# Changing an antibody Fv against ribosomal protein bS18

The target is small ribosomal subunit protein bS18 from Candidatus Levybacteria bacterium.

Target sequence: MKKKQFKRPARKISVPKECYFCKEEKEPWYSDVASLQKFVTDRGKIVGRLRNGLCARHQRRLTFAIKHARIIALMPYTQRD

Starting Fv, numbered sequentially along each chain: VH: EVQLQQSGAELVKAGASVKLSCPASGLTITESDLHWVKQRPEQGLEWIGRILAGYGNIKFDPKFQGKATITADTSSNTAYLQLSSLTSEDTAVYYCARFFSLGLGYWGQGTTLTVSS VL: DIQMTQSSSSFSVSLGDRVTITCKATEDIGDELAWYQQKPGSAPRLLISGADTLHTGVPSRFSGSGSGKDYTLSITSLQTEDVATYYCQQFTDDVFTFGGGTKLEIK

Here is the predicted structure of the unmutated complex.
Amino acid sequence: MKKKQFKRPARKISVPKECYFCKEEKEPWYSDVASLQKFVTDRGKIVGRLRNGLCARHQRRLTFAIKHARIIALMPYTQRD
Amino acid sequence: EVQLQQSGAELVKAGASVKLSCPASGLTITESDLHWVKQRPEQGLEWIGRILAGYGNIKFDPKFQGKATITADTSSNTAYLQLSSLTSEDTAVYYCARFFSLGLGYWGQGTTLTVSS
Amino acid sequence: DIQMTQSSSSFSVSLGDRVTITCKATEDIGDELAWYQQKPGSAPRLLISGADTLHTGVPSRFSGSGSGKDYTLSITSLQTEDVATYYCQQFTDDVFTFGGGTKLEIK
Repeated sequence: MKKKQFKRPARKISVPKECYFCKEEKEPWYSDVASLQKFVTDRGKIVGRLRNGLCARHQRRLTFAIKHARIIALMPYTQRD
Repeated sequence: EVQLQQSGAELVKAGASVKLSCPASGLTITESDLHWVKQRPEQGLEWIGRILAGYGNIKFDPKFQGKATITADTSSNTAYLQLSSLTSEDTAVYYCARFFSLGLGYWGQGTTLTVSS
Repeated sequence: DIQMTQSSSSFSVSLGDRVTITCKATEDIGDELAWYQQKPGSAPRLLISGADTLHTGVPSRFSGSGSGKDYTLSITSLQTEDVATYYCQQFTDDVFTFGGGTKLEIK
């Protein structure tokens, strides 16, 4: 009996055409972890603007919000394998 | 509409302690970042500290460590600033303010504290 | 701690002038900065958040600019009601210090 191997989907890398926070008409906030998590990697590193599509204004506020979320332990700091 | 209705003026003797209140309406303090700011007569603004009341997270300017205590009471939706061992240097207006999106966007009217000898 | 220096403590200005107020940080603050206006007897009022974002209800003659350590508040066509003291504040480290303030006075 052959064990069927699951293929993982290829990782798709696409840059959103529109800033998420502009489109959603909201601001990054430290307690809104669901929104903030969209912009960190599995290891907790903040995704840069070239890959996340955020405008400069919202990138500044996202970075600040994530720093505060980490301070109160709602989000992890960057981790190593 | 957000309202930070700070307590009224206080006259307190040197060496005593005082607890200033900042009752909030139009916001829930457990979801807010609340700051305290000092302004001595005819002087600039000094940041004292802030509280993330829903998480009990407090930060102070080191100059106020041992002088200031920041607390919140979630049941009354009120932030507090306590100042101990009062001296004439503590005579000032004390503001509470709400931080959001890289700015203190709403301020209480301030509480005037006068410390007498 | 990051210190904020406003090099001029006061300016004598005329109505209609373009006024530029500067604020310098001891370290790069990554545009994590706000500007406030304060009139005697009143609480401060937020003018600019995040170095360049005009706060709701603030007249468009106010603007903020700068990067790194050097930031500027500009007022075009100064009005009577703009006579006040102006403060910057940074949010980069754990201690959110204010600048010393810049007072505008009419000649």

All structures and effects on binding here are computed, not measured, and reflect how a structure prediction model judges the interface.

## Trial 1

VH D33E, Y55T, N57L and F99N, spanning all three heavy-chain CDRs, rank far worse than the starting design, which remains the parent. In that parent, VH Asp33 lies against target Trp29, VH Tyr55 against target Tyr30, Ile72 and Leu74, VH Asn57 against target Ile72, and VH Phe99 against target Phe64. The variant cannot be placed reliably, perhaps because two rings no longer cover this hydrophobic surface.

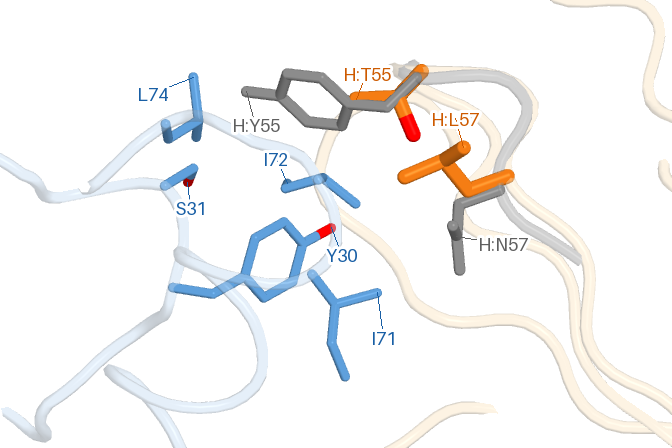
VH Y55T and N57L are overlaid on the parent's pose near target Tyr30, Ile72 and Leu74, with old side chains gray, new ones orange and target residues blue. In every panel, a dashed line is a polar contact in that particular model; only those that persist from model to model count as bonds in the text.

## Trial 2

VH L102V with VL F96V is predicted to be very harmful. Both original CDR3 residues rest on target Phe64, and VH Leu102 also meets target Arg60 and Arg61. No dependable pose emerges, and the valines may be too short to fill the same space.

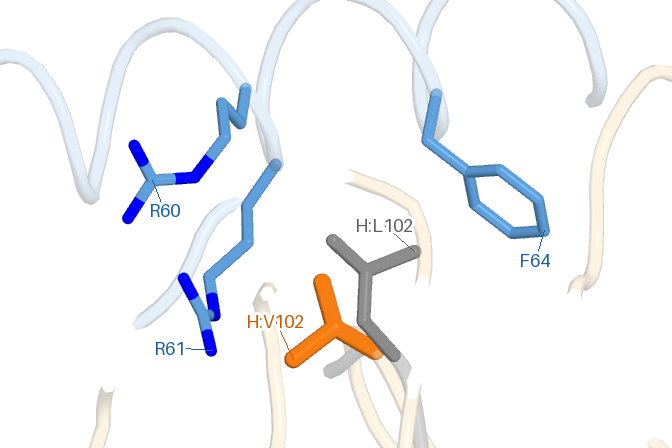
VH L102V is overlaid on the parent's pose beside target Arg60, Arg61 and Phe64.

## Trial 3

VH L52E, Y55L and F100I with VL D52S make the Fv much less likely to bind, by the model. The parent's VH Leu52 and Tyr55 cover target Tyr30, VH Phe100 meets target Glu27 and Trp29, and VL Asp52 pairs with target Arg60. The new pose is uncertain, but lost packing and a lost salt bridge could both contribute.

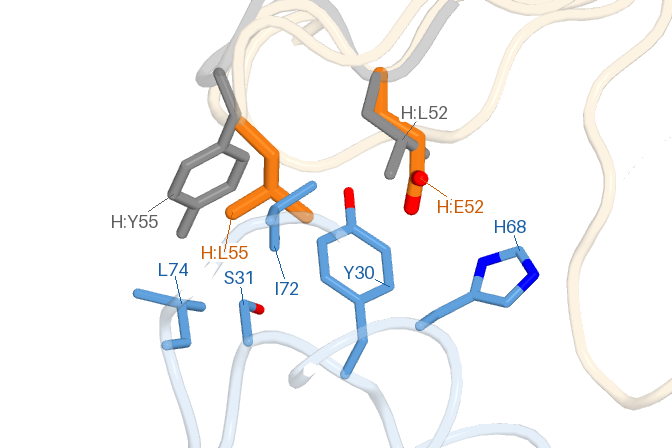
VH Y55L and L52E are superimposed on the parent's pose near target Tyr30, Ile72 and Leu74.

## Trial 4

VH L52K, Y55L and L102H with VL T53H rank far worse. The changes affect CDR-H2 packing around target Tyr30, CDR-H3 packing around Phe64 and a CDR-L2 contact with Arg57. The model settles on no clear pose, possibly because lysine and histidine are too polar to replace the two VH leucines.

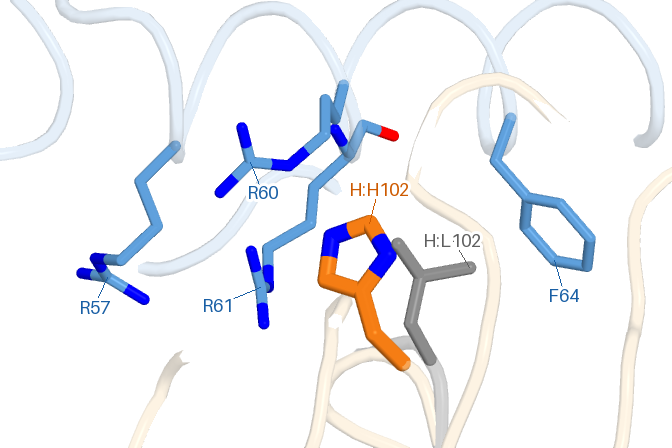
VH L102H is overlaid on the parent's pose beside target Arg60, Arg61 and Phe64.

## Trial 5

VH S101G in CDR-H3 with VL E32Q in CDR-L1 is predicted to be helpful, and the variant becomes the parent. VH Ser101 hydrogen-bonds to target Glu27 and Arg61, whereas glycine only grazes Trp29. VL position 32 trades a salt bridge with target Lys67 for packing on Phe64, a ring that may prefer a neutral neighbor.

The pose also shifts. VH Asp33 gains a hydrogen bond to target Tyr30, and VH Asn57 swaps packing on target Ile72 for a hydrogen bond to its backbone. VH Tyr55 leaves target Tyr30 and Ile72, while VH Leu102 reaches target Glu27. The gain may come from this overall reseating.

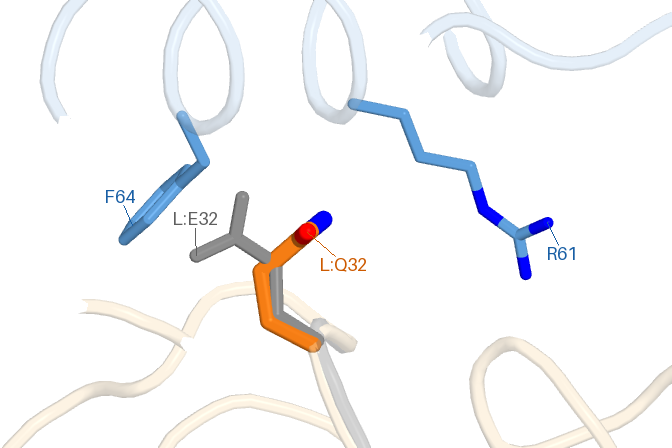
VL E32Q appears near target Arg61 and Phe64, with the old binder overlaid on the new pose.

## Trial 6

VH Y55D with VL G30M ranks far worse than the new parent. There, VH Tyr55 leans on target Leu74, while VL Gly30 in CDR-L1 just brushes target Arg60 and Phe64. The variant has no reliable placement. Aspartate seems a poor partner for leucine, though the added methionine may also matter.

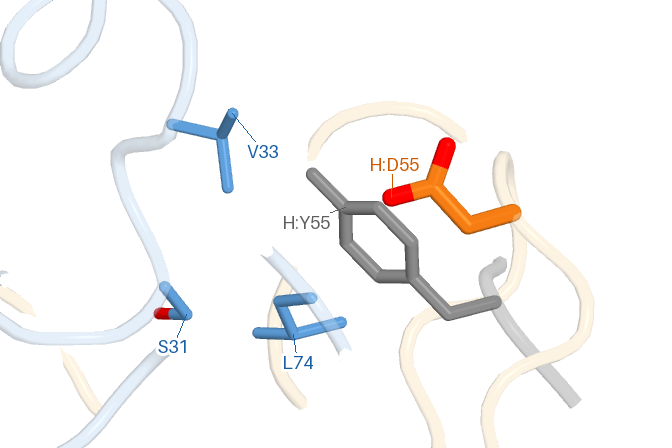
VH Y55D is shown with target Ser31, Val33 and Leu74.

## Trial 7

VH Y55F, N57V, F100D and L102F are together predicted to be harmful. In CDR-H2, Phe55 keeps the contact with target Leu74, but Val57 cannot hydrogen-bond to the backbone of target Ile72. In CDR-H3, Asp100 nearly loses target Trp29, and Phe102 leaves it to lie against target Glu27, Pro28 and Arg61. These losses apparently outweigh a new hydrogen bond from VH Arg50 to target His68.

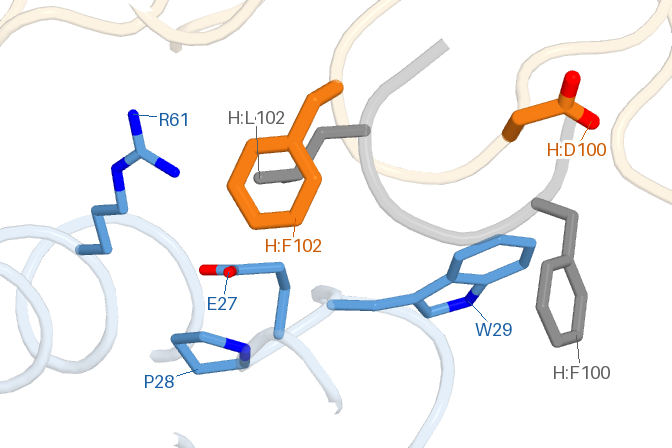
VH L102F and F100D appear beside target Glu27, Pro28, Trp29 and Arg61.

## Trial 8

With VH Y55F and L102Y plus VL F91R and F96W, the Fv is far less likely to bind, by the model. The parent's VH Tyr55 meets target Leu74, and VH Leu102 meets target Glu27 and Trp29. In CDR-L3, the Phe91 backbone hydrogen-bonds to target His68, and Phe96 contacts target Tyr30 and His68. Larger rings and a new charge may disrupt this fit, although the pose is too uncertain to tell.

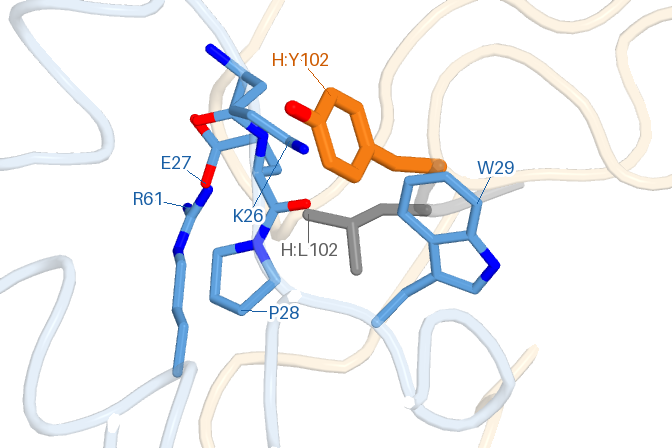
VH L102Y is superimposed on the parent's pose near target Glu27, Trp29 and Arg61.

## Trial 9

VH N57M with VL Q32W, D52E and T92Q ranks far worse. In the parent, VH Asn57 hydrogen-bonds to the backbone of target Ile72, VL Gln32 and Thr92 touch target Phe64, and VL Asp52 forms salt bridges with target Arg57 and Arg61. Every replacement is larger, so crowding could explain why no convincing pose appears.

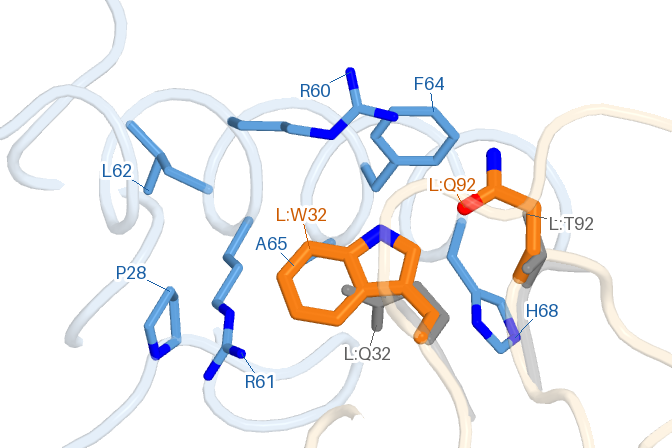
VL Q32W and T92Q are overlaid on the parent's pose near target Arg61, Phe64 and His68.

## Trial 10

VH F99P with VL D31E is predicted to be very helpful, and both changes are carried forward. In CDR-H3, Phe99 contacts target Trp29 and Tyr30, while proline keeps only Trp29. In CDR-L1, the longer Glu31 moves its salt bridge from target Arg61 to Arg60.

VH Asp33 gains packing on target Tyr30 and a hydrogen bond to Ser31. VL Asp94 now hydrogen-bonds to target His68, replacing the backbone bonds from VL residues 91 to 93. Proline may stiffen the loop and glutamate may spread the charge pairing across the arginines, but their effects cannot be separated.

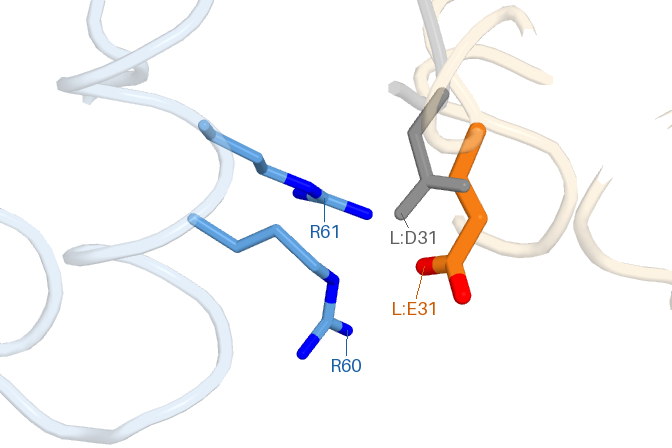
VL D31E is shown with target Arg60 and Arg61.

## Trial 11

VH L52E with G101D leaves the design much less likely to bind, by the model. The parent's VH Leu52 nestles against target Tyr30, Ser31 and Leu74, while VH Gly101 skims target Glu27 and Trp29. No trustworthy pose results. One new carboxylate may be partly buried, and the other may be repelled by target Glu27.

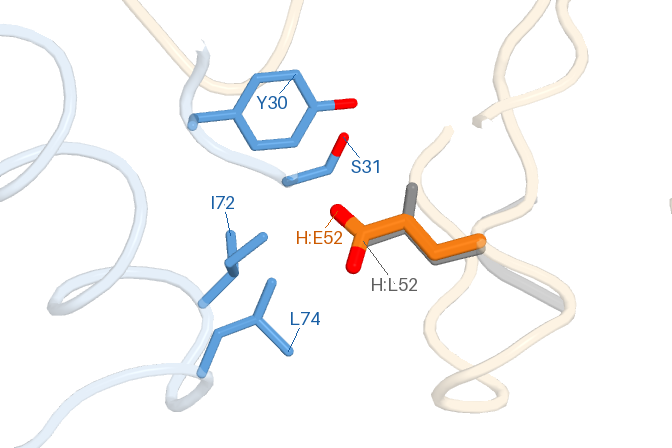
VH L52E is overlaid on the parent's pose beside target Tyr30, Ser31 and Leu74.

## Trial 12

VH L52I with VL G30L, H55K and F91Y ranks better and becomes the parent. VH Ile52 keeps target Tyr30 and Ser31 but gives up Leu74. VL Leu30 rests on target Phe64, which glycine hardly reaches, while VL Thr92 loses that ring. VL Tyr91 preserves the packing on target Trp29, and VL position 55 in CDR-L2 has no stable contact before or after. The contacts do not single out a cause.

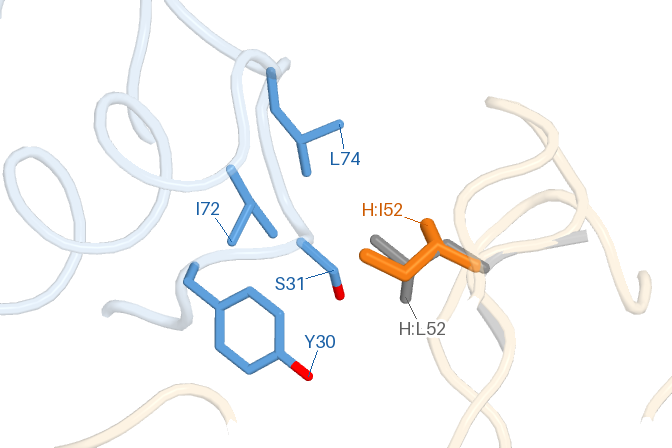
VH L52I appears with target Tyr30, Ser31, Ile72 and Leu74.

## Trial 13

VH P99A with VL L30I is predicted to be very harmful. Like the residues they replace, VH Ala99 contacts target Trp29 and VL Ile30 contacts target Phe64, so the contacts do not explain the drop. Losing proline's constraint on CDR-H3 is one possibility.

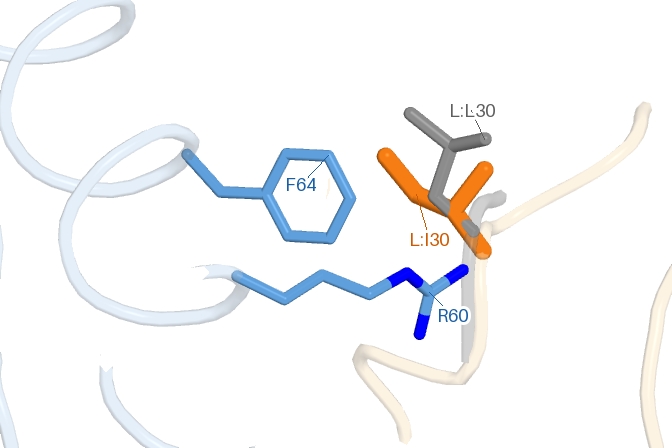
VL L30I is shown beside target Arg60 and Phe64.

## Trial 14

VH N57Q with VL L30A is predicted to be harmless, ranking about level with the parent, which is retained. VH Gln57 keeps the hydrogen bond to the backbone of target Ile72, and VL Ala30 still reaches target Phe64. Elsewhere, VH Ile52 loses its packing and VL Thr53 gains a hydrogen bond to target Arg57. A longer amide and a smaller nonpolar group seem adequate, at least together.

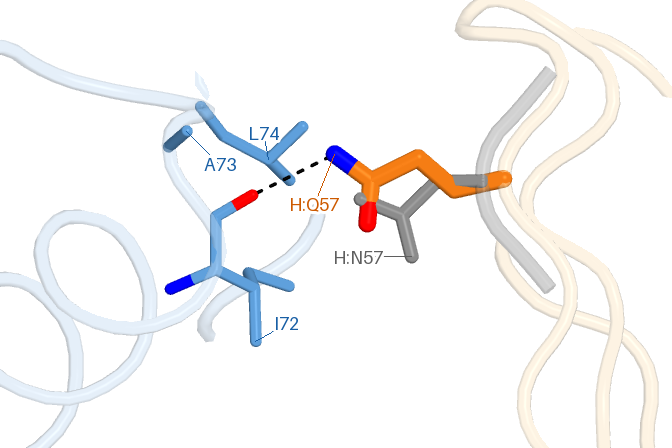
VH N57Q appears beside target Ile72, Ala73 and Leu74.

## Trial 15

VH S32D and Y55I with VL Q32I and Y91I rank far worse. In CDR-H1, Asp32 turns a faint contact with target Ser31 into a hydrogen bond. VH Ile55 keeps target Leu74 but loses Val33, while VL Ile32 and Ile91 retain target Phe64 and Trp29, respectively. VL Thr53 loses its hydrogen bond to target Arg61, and VL Asp94 comes off target Ile72. The branched isoleucines may fit less closely even where contact survives.

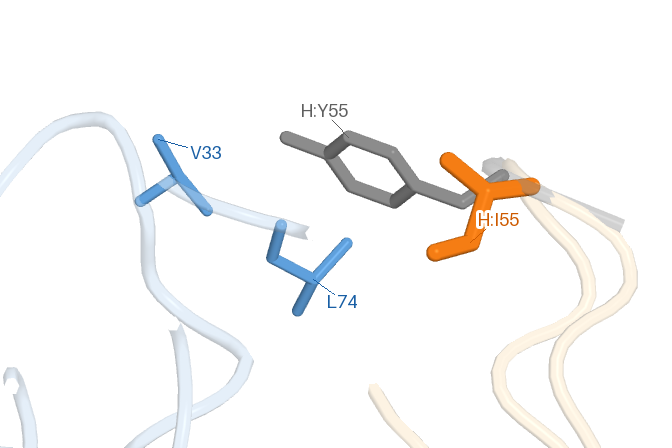
VH Y55I is shown with target Val33 and Leu74.

## Trial 16

VH L102V with VL T92A makes binding far less likely, by the model. The shorter VH Val102 still meets target Glu27 and Trp29 but no longer reaches Arg61. In CDR-L3, Ala92 loses a glancing contact with target His68, and VH Ile52 also slips off target Tyr30. Reduced reach in CDR-H3 is a plausible cause, though it is not isolated.

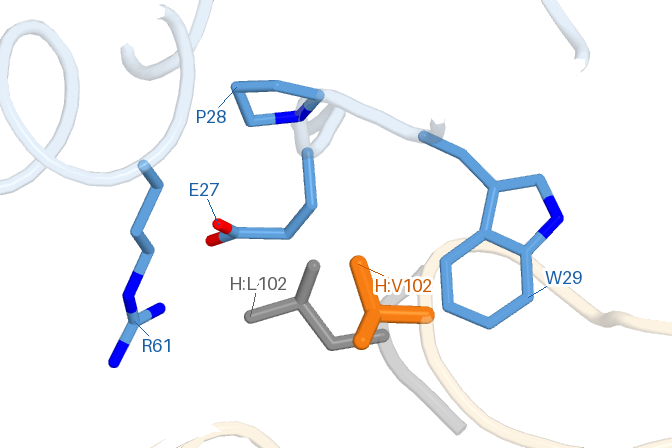
VH L102V appears beside target Glu27, Trp29 and Arg61.

## The final design

The best design comes from trial 12 and ranks far better than the start, with a confidently predicted interface. It carries VH L52I, F99P and S101G, and VL G30L, D31E, E32Q, H55K and F91Y.

Final Fv: VH: EVQLQQSGAELVKAGASVKLSCPASGLTITESDLHWVKQRPEQGLEWIGRIIAGYGNIKFDPKFQGKATITADTSSNTAYLQLSSLTSEDTAVYYCARPFGLGLGYWGQGTTLTVSS VL: DIQMTQSSSSFSVSLGDRVTITCKATEDILEQLAWYQQKPGSAPRLLISGADTLKTGVPSRFSGSGSGKDYTLSITSLQTEDVATYYCQQYTDDVFTFGGGTKLEIK

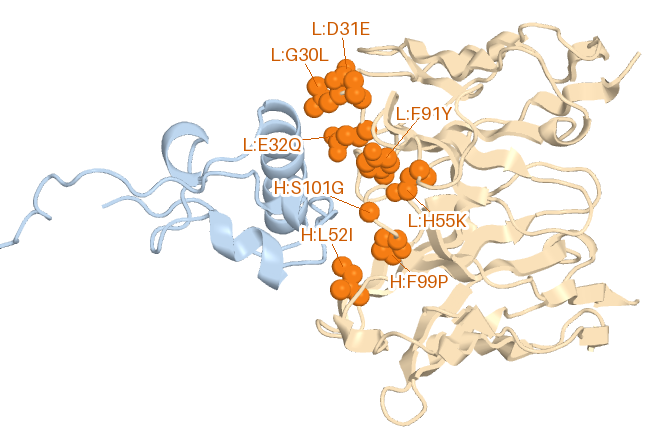
The final complex shows the target in pale blue and the binder in pale orange, with side chains that differ from the start as orange spheres.

## What the predictions favor

Every trial combines changes, so preferences at single positions are inferences.

The predictions favor nonpolar and aromatic packing around target Trp29, from VH Pro99 and Leu102 and VL Tyr91 and Phe96, with a compact glycine at VH 101. An aliphatic residue at VH 52 suits target Tyr30, and VH Tyr55 spans target Val33 and Leu74. Target Phe64 takes uncharged partners: glutamine at VL 32 and leucine or alanine at VL 30.

Acids are favored where they have polar partners. VL Glu31 and Asp52 pair with the target helix bearing Arg57, Arg60 and Arg61, VH Asp33 hydrogen-bonds to the target loop from Trp29 to Ser31, and VL Asp94 to target His68. An amide at VH 57 suits the backbone of target Ile72.

The predictions argue against charges at VH 52 and acids at VH 55, 100 or 101. They also favor keeping VH Tyr55 and Leu102 and the rings at VL 91 and 96, since every variant that gives up any of them ranks worse.